The starting design was an 82-residue minibinder modelled against a single-stranded DNA-binding protein from Magnetospirillum. All structures and outcomes described here were computed, and none has been tested at the bench.

Target sequence: MYNLNTVMLAGRLGADAEIKTLPGGKGKVASFSLAVDRSYKDSTGKWHNETDWFRVVTFQPTLIDKVLAKQGTKGRLVFVQGALRQRNWNDKDTGEVRSSVEIEVDNTGGITAVVEDKA

Starting design: SEEVRVYELIPAVDGEAVYTARVVFVRTEGGVRVAVLVTDEDGETFRLAAEFEAEESDLEILYEVKQAVKDAVRERLRARRQ

Structure prediction before any mutation:
Amino acid sequence: MYNLNTVMLAGRLGADAEIKTLPGGKGKVASFSLAVDRSYKDSTGKWHNETDWFRVVTFQPTLIDKVLAKQGTKGRLVFVQGALRQRNWNDKDTGEVRSSVEIEVDNTGGITAVVEDKA
Amino acid sequence: SEEVRVYELIPAVDGEAVYTARVVFVRTEGGVRVAVLVTDEDGETFRLAAEFEAEESDLEILYEVKQAVKDAVRERLRARRQ
């Protein structure tokens, strides 16, 4: 018996990817926000377009060096395959446990940069 | 009439599969013809072709193409490493 946790998204970077070198020669981490557009029709029949935002994180050197360092710029269309990861922390104002969900991409998933070649 | 669009996957990193691809779409009312030129990380090239329904979006088609190319790259890499 095993668990299944995989997510596939296509969207655009909201800003340039952040790439940081980890101390002690422990490699790099990269992160970015991913905007995924969604259309829906409201109760009056009118169409709307909304954007869902996801945080993507990876520690994989190949992804960072080959994709994000070269193509990880604001507005770049990417395909992302990764896993949902829950992060927890305590809210400093209320003391409540807070959580958020990120998408982590490891060596079982991937990131693909897509460019439309006009003409 | 035909509408031609070209996408570059520059690069794709899909597990162990690392490649670039040029994907040419020829879209008509009757469907979409797709031609793909793949270059793997060793510089070896190969081609794929496929057809899709006219109702499928470019992103839906690119996702399917990406999965097929990933499989082909993995097979080719495995064969070379024996």
């Amino acid at each position: 018996m095993y668990n299944l946790n995989t997510v596939m998204l296509a969207g655009r970077l909201g800003a340039d990817a952040e790439i940081k070198t980890l101390p002690g020669g422990k490699g790099k981490v990269a992160s970015f926000s991913l905007a995924v557009d969604r259309s829906y029709k409201d109760s009056t029949g009118k169409w709307h377009n909304e954007t869902d935002w996801f945080r993507v994180v990876t520690f994989q050197p190949t992804l960072i060096d080959k994709v994000l360092a070269k193509q990880g710029t604001k507005g770049r269309l990417v395909f992302v395959q990764g896993a949902l990861r829950q992060r927890n922390w305590n809210d400093k104002d209320t003391g409540e446990v807070r959580s958020s969900v990120e998408i982590e991409v490891d060596n079982t998933g991937g990131i693909t940069a897509v460019v439309e070649d006009k003409a | 009439s035909e509408e031609v669009r070209v996408y570059e996957l520059i690069p794709a990193v899909d597990g162990e599969a690392v490649y670039t691809a040029r994907v040419v779409f020829v879209r008509t009312e009757g469907g979409v013809r797709v031609a793909v030129l793949v270059t793997d990380e060793d510089g070896e090239t190969f081609r794929l072709a496929a057809e899709f329904e006219a109702e499928e979006s470019d992103l839906e088609i690119l996702y399917e193409v990406k999965q097929a190319v990933k499989d082909a790259v993995r097979e080719r890499l495995r064969a070379r490493r024996q």

The binder's first strand ran alongside a target strand, forming backbone hydrogen bonds with the target's Ile111, Ala113, Val115 and Asp117. The binder's Pro11 and Val13 leaned against a target helix around Val67. From the binder's own helix, Leu59, Leu62, Tyr63 and Lys66 gathered around the target's Phe79.

Each variant carried one or two binder mutations and was compared with the working design, the best found up to that point. Mutations were kept only if the variant came out ahead.

Leu59His was predicted to be strongly deleterious. Leucine had rested on the target's Ala10, Leu77 and Phe79, whereas with histidine the binder could not be placed with confidence. A polar ring probably suited this hydrophobic patch poorly, since burying its nitrogens without hydrogen-bond partners is costly.

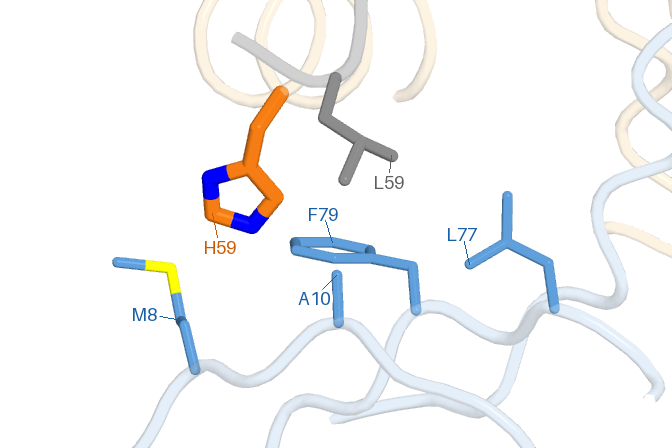
Leu59His beside the target's Met8, Ala10, Leu77 and Phe79, with the old side chain in gray, the new one in orange and target residues in blue. The close-ups each come from a single predicted structure, whose polar contacts are dashed; a bond that most other predictions lack is treated as absent in the text.

Glu8Asp with Val13Leu underperformed in silico. Aspartate kept the backbone bond to the target's Val115 and no longer brought its charge close to Asp117. Leu13 still reached the target's Thr62 and Leu63 but lost Val67, while the binder's Pro11 lost its backbone bond to Ala113. The longer leucine may have disturbed the strand pairing, though neither mutation was tried alone.

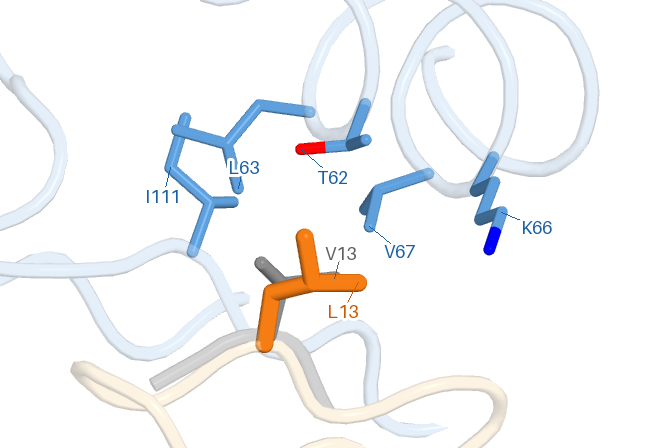
Val13Leu with the target's Thr62, Leu63, Lys66, Val67 and Ile111.

Ile10Phe with Pro11Leu was predicted to be neutral. Phe10 added contacts with the target's Gln71 and Ala113. Leu11 lay against Thr112, giving up proline's contacts with the target's Lys66 and Val67 and its backbone bond to Ala113. Nearby, the binder's Gly15 and Glu16 gained hydrogen bonds to the target's Thr62, but gains and losses seemed to cancel.

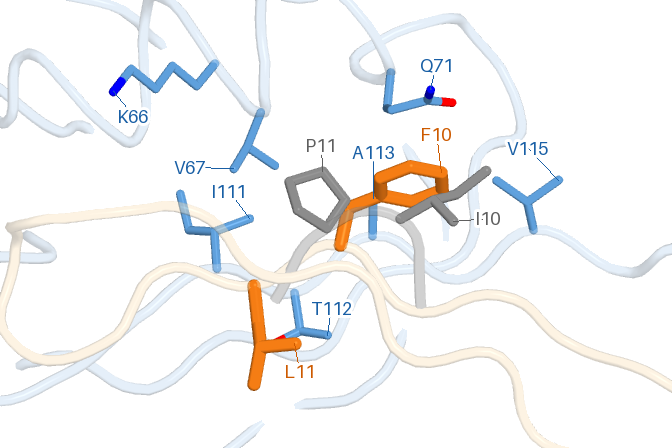
Ile10Phe and Pro11Leu among the target's Lys66, Val67, Gln71, Thr112, Ala113 and Val115.

Arg5Asn with Val6Tyr scored far below the working design. Arg5 had only grazed the target's Glu116, and asparagine found no lasting partner. Tyr6 touched and hydrogen-bonded to Asp117 just as valine had. These contacts did not explain so large a drop, although removing a positive charge near two acidic target residues may have contributed.

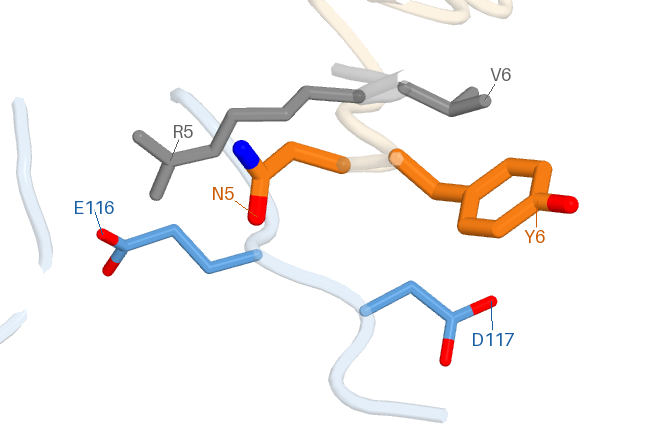
Arg5Asn and Val6Tyr near the target's Glu116 and Asp117.

Tyr7Phe with Pro11Leu was predicted to be beneficial and became the working design. Phe7, lacking tyrosine's hydroxyl, stayed against the target's Glu116 but left Val114. Leu11 again traded proline's contacts for Thr112. The binder's Ile10 shifted its packing from Val115 to Ala113, Gly15 bonded to the target's Thr62, and Val18 met the target's Lys66. Replacing rigid proline may have let the strand settle differently, but Pro11Leu had also been part of a neutral pair, so neither mutation could take the credit alone.

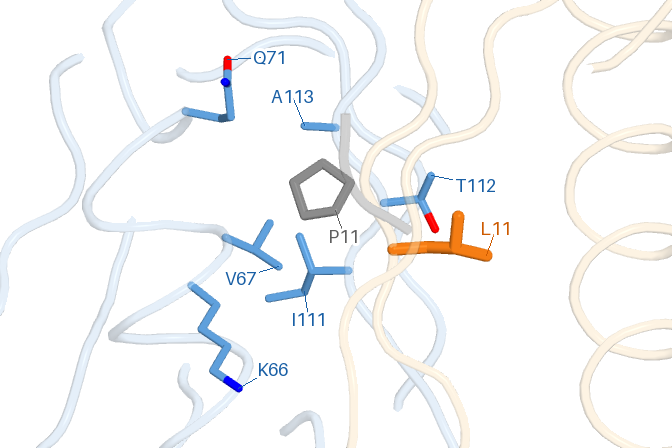
Pro11Leu with the target's Lys66, Val67, Gln71, Ile111, Thr112 and Ala113.

Glu16Asp with Leu59Tyr was disfavored by the calculation. Either acid at position 16 only brushed the target's Thr62 and Lys66. The clearer change was at position 59, where tyrosine touched the target's Leu77 in place of leucine's contacts with Ala10 and Phe79. As with histidine, a ring bearing a polar group seemed a poor substitute for leucine.

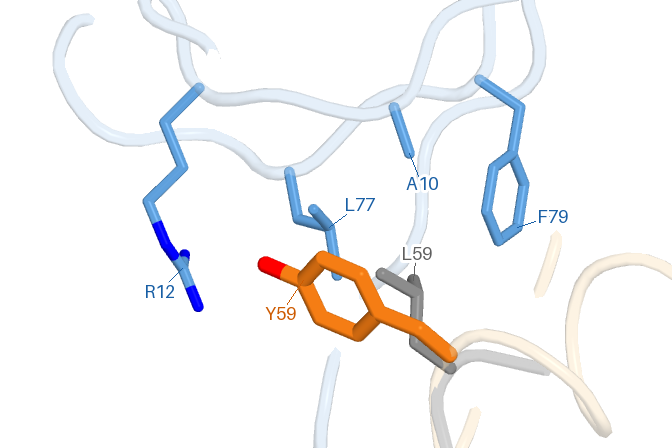
Leu59Tyr facing the target's Ala10, Arg12, Leu77 and Phe79.

Glu8Arg outperformed the working design in silico and was carried forward. Glutamate had offered only a backbone bond to the target's Val115. Arginine kept that bond, laid its long side chain against Val115 and formed a salt bridge with Asp117, while the binder's Val6 gained a contact with Ala119. Because the mutation came alone, the gain belonged to it, most plausibly through placing a positive charge beside an acidic target residue.

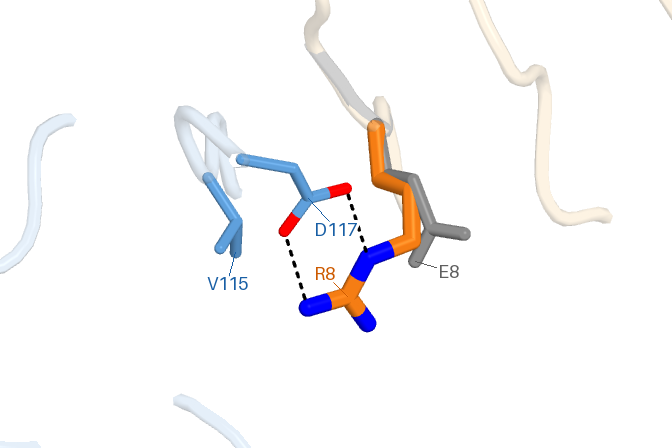
Glu8Arg next to the target's Val115 and Asp117.

Glu64His scored about level with the working design. Neither side chain at this position on the binder's helix made lasting contact with the target, which probably explained the indifference. The binder's Glu41 stopped packing against the target's Lys66, at no evident cost.

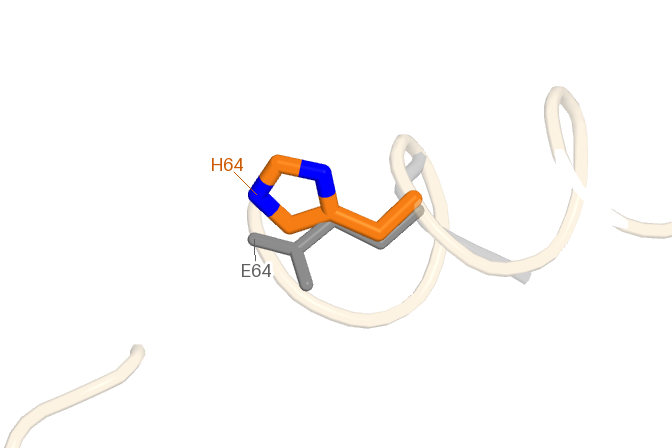
Glu64His, with no target residue near enough to be drawn.

Leu11Phe with Leu62Asp was predicted to be deleterious. Phe11 touched the target's Thr112 as leucine had, though the binder's Ile10 lost its packing on Ala113. Asp62 remained against the target's Phe79, but a carboxylate gives up favorable interactions with water when pressed onto a hydrophobic ring. That made Leu62Asp the likelier cause, although the pair could not prove it.

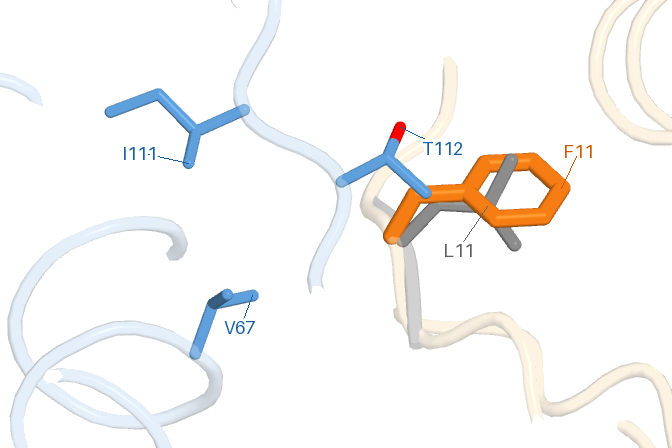
Leu11Phe beside the target's Val67, Ile111 and Thr112.

Phe7Val with Arg8Leu scored below the working design. The small valine only skimmed the target strand, where phenylalanine had rested on Glu116. Leu8 preserved the backbone bond to Val115 but lost both the side-chain packing there and the salt bridge to Asp117. The result fitted a useful role for arginine, though losing the aromatic ring may also have mattered.

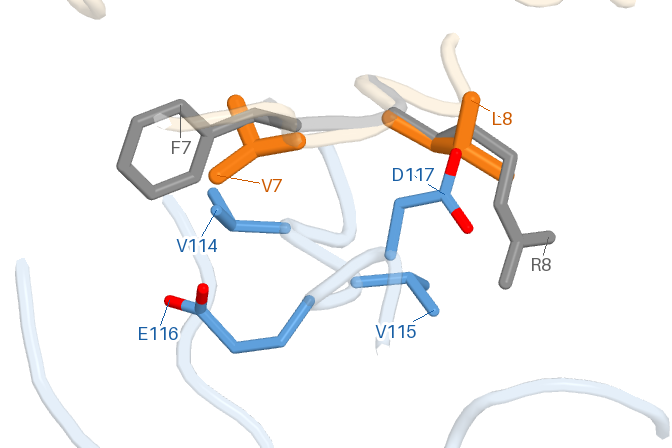
Phe7Val and Arg8Leu along the target's Val114, Val115, Glu116 and Asp117.

Leu11Phe with Lys66Arg was neither favored nor disfavored by the calculation. Phe11 again sat on the target's Thr112. The binder's new Arg66 kept lysine's packing on Thr112 and added a hydrogen bond to it, but let go of Phe79, apparently an even trade. Phenylalanine therefore looked tolerable at position 11, which pointed further toward Leu62Asp as the earlier liability.

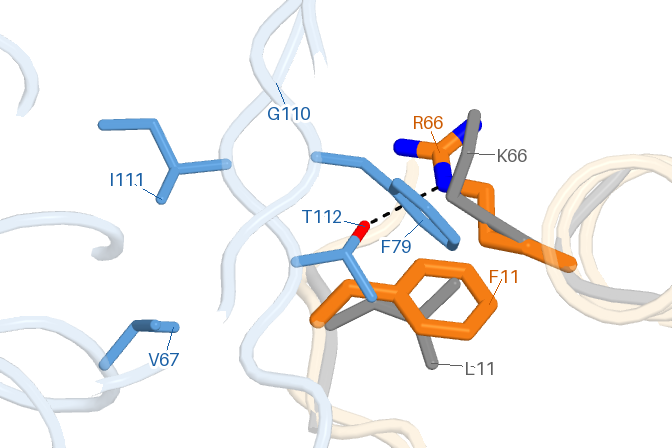
Leu11Phe and Lys66Arg with the target's Val67, Phe79, Ile111 and Thr112.

Phe7Leu with Ile10Thr underperformed by a wide margin in silico. Leu7 kept the contact with the target's Glu116 and added Val114. Thr10 held the backbone bond to Ala113 but lost isoleucine's packing against Gln71 and Ala113. Threonine is branched like isoleucine, yet smaller and polar, so lost hydrophobic bulk at position 10 was a plausible cause. A share for Phe7Leu could not be excluded.

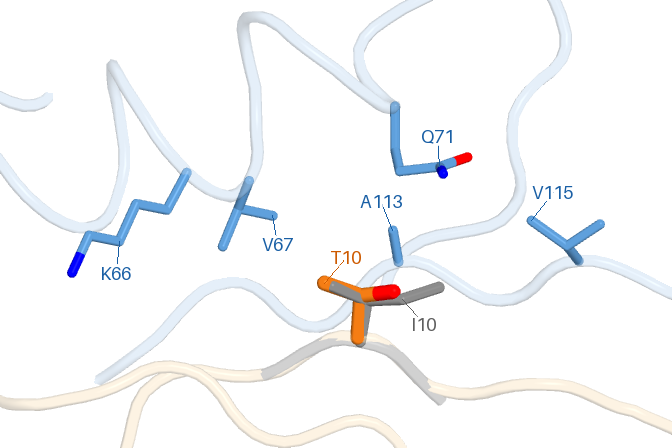
Ile10Thr amid the target's Lys66, Val67, Gln71, Ala113 and Val115.

Glu41Asp was predicted to be neutral. In this binder loop, glutamate had both packed against the target's Lys66 and formed a salt bridge with it. The shorter aspartate kept only the salt bridge, suggesting that the extra packing counted for little.

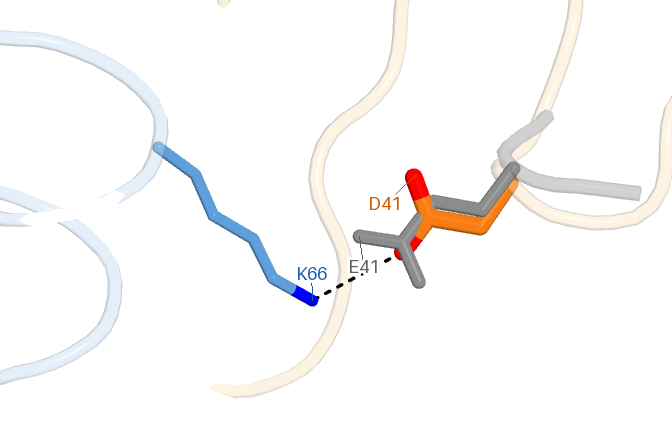
Glu41Asp opposite the target's Lys66.

Val18Ile performed on a par with the working design in silico. The added carbon let this residue on the binder's second strand reach the target's Thr62 as well as Lys66, while the binder's Glu41 lost its packing on that same lysine. The new contact brought no net benefit, and valine stayed.

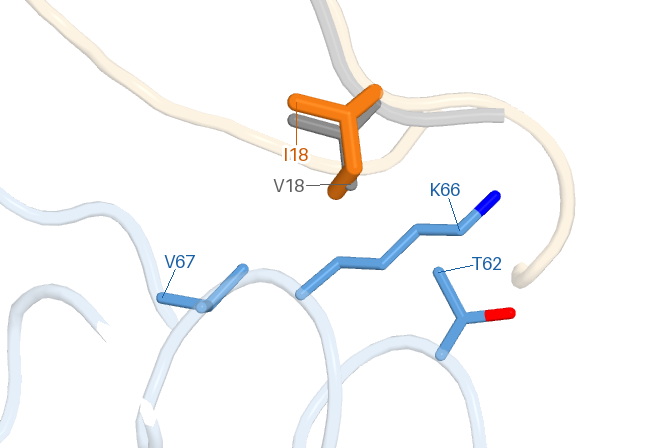
Val18Ile near the target's Thr62, Lys66 and Val67.

Leu62Ser was strongly disfavored by the calculation. Leucine had covered part of the target's Phe79, and with serine no reliable arrangement of the complex emerged. Serine is small and polar, so it probably left the ring poorly covered and may also have loosened the binder's own core. Together with the aspartate variant, this single mutation argued for a hydrophobic side chain here.

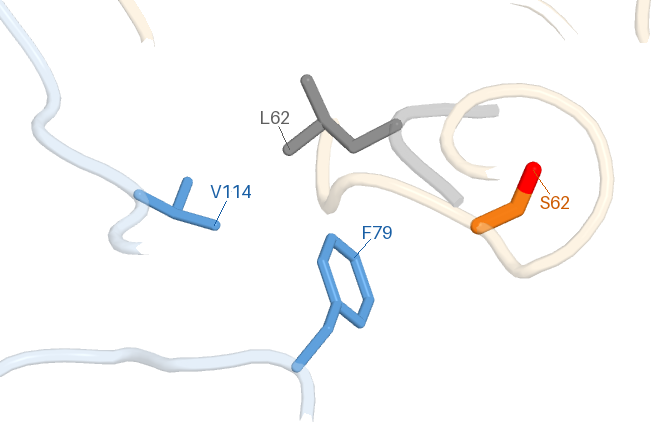
Leu62Ser, overlaid on the earlier design's pose, with the target's Phe79 and Val114.

Val4Ile scored about the same as the working design. Valine had scarcely reached the target's Ala119, and isoleucine packed against it. A small contact with the target's last residue, at the rim of the interface, apparently added little.

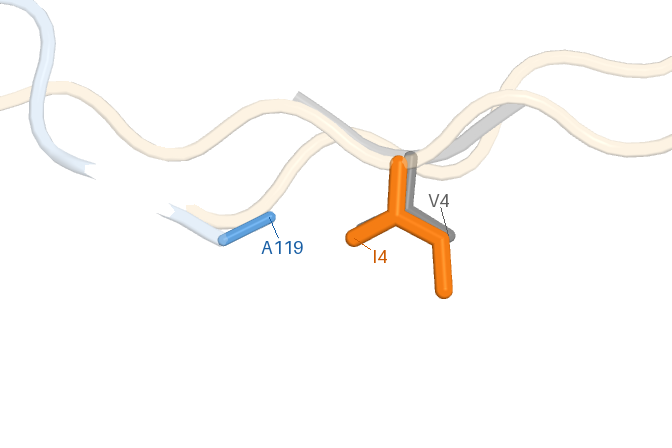
Val4Ile beside the target's Ala119.

Glu16Leu was predicted to be neutral. Glutamate had made a backbone hydrogen bond to the target's Thr62, whereas leucine only grazed Thr62 and Lys66. Position 16 thus seemed permissive, which supported Leu59Tyr as the main problem in the earlier pair containing Glu16Asp.

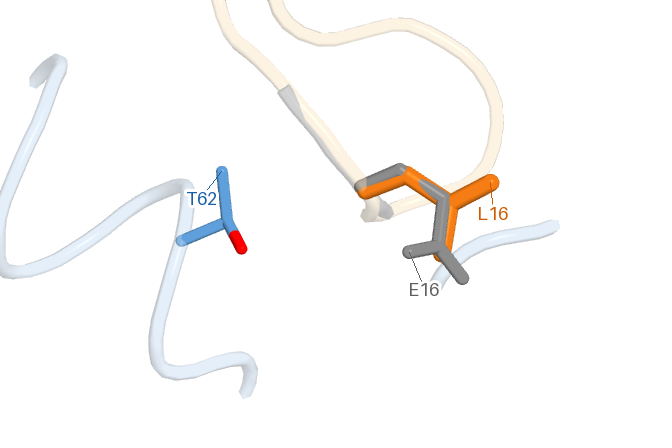
Glu16Leu next to the target's Thr62.

The best design overall carried Tyr7Phe, Glu8Arg and Pro11Leu. It scored far above the starting design, and its interface was predicted with confidence. In that model the binder's Arg5 also formed a salt bridge with the target's Glu116.

Final design: SEEVRVFRLILAVDGEAVYTARVVFVRTEGGVRVAVLVTDEDGETFRLAAEFEAEESDLEILYEVKQAVKDAVRERLRARRQ

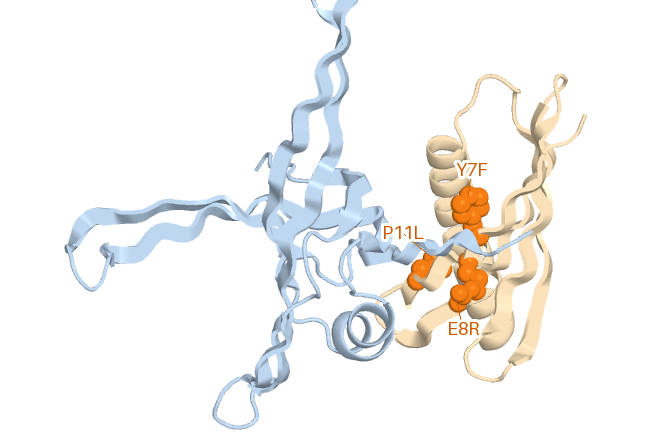
The whole final complex, with the target in pale blue, the binder in pale orange and the side chains that differ from the start as orange spheres.

For this target, the predictions favored a binder strand paired through its backbone with the target's Ala113, Val115 and Asp117. Near the acidic end of that target strand they favored positive charge, most clearly arginine at binder position 8 and possibly at position 5. The best design had phenylalanine at 7, isoleucine at 10 and leucine at 11, with phenylalanine apparently tolerated at the latter two. Smaller side chains at 7 or 10, tyrosine at 6 and leucine at 13 appeared only in disfavored pairs, so the evidence against each was less certain.

The calculations also favored leucines at binder positions 59 and 62, covering the hydrophobic patch around the target's Phe79. Polar or charged replacements there were the clearest thing to avoid. Binder positions 4, 16, 18, 41 and 64 accepted the single substitutions tried, with no predicted gain.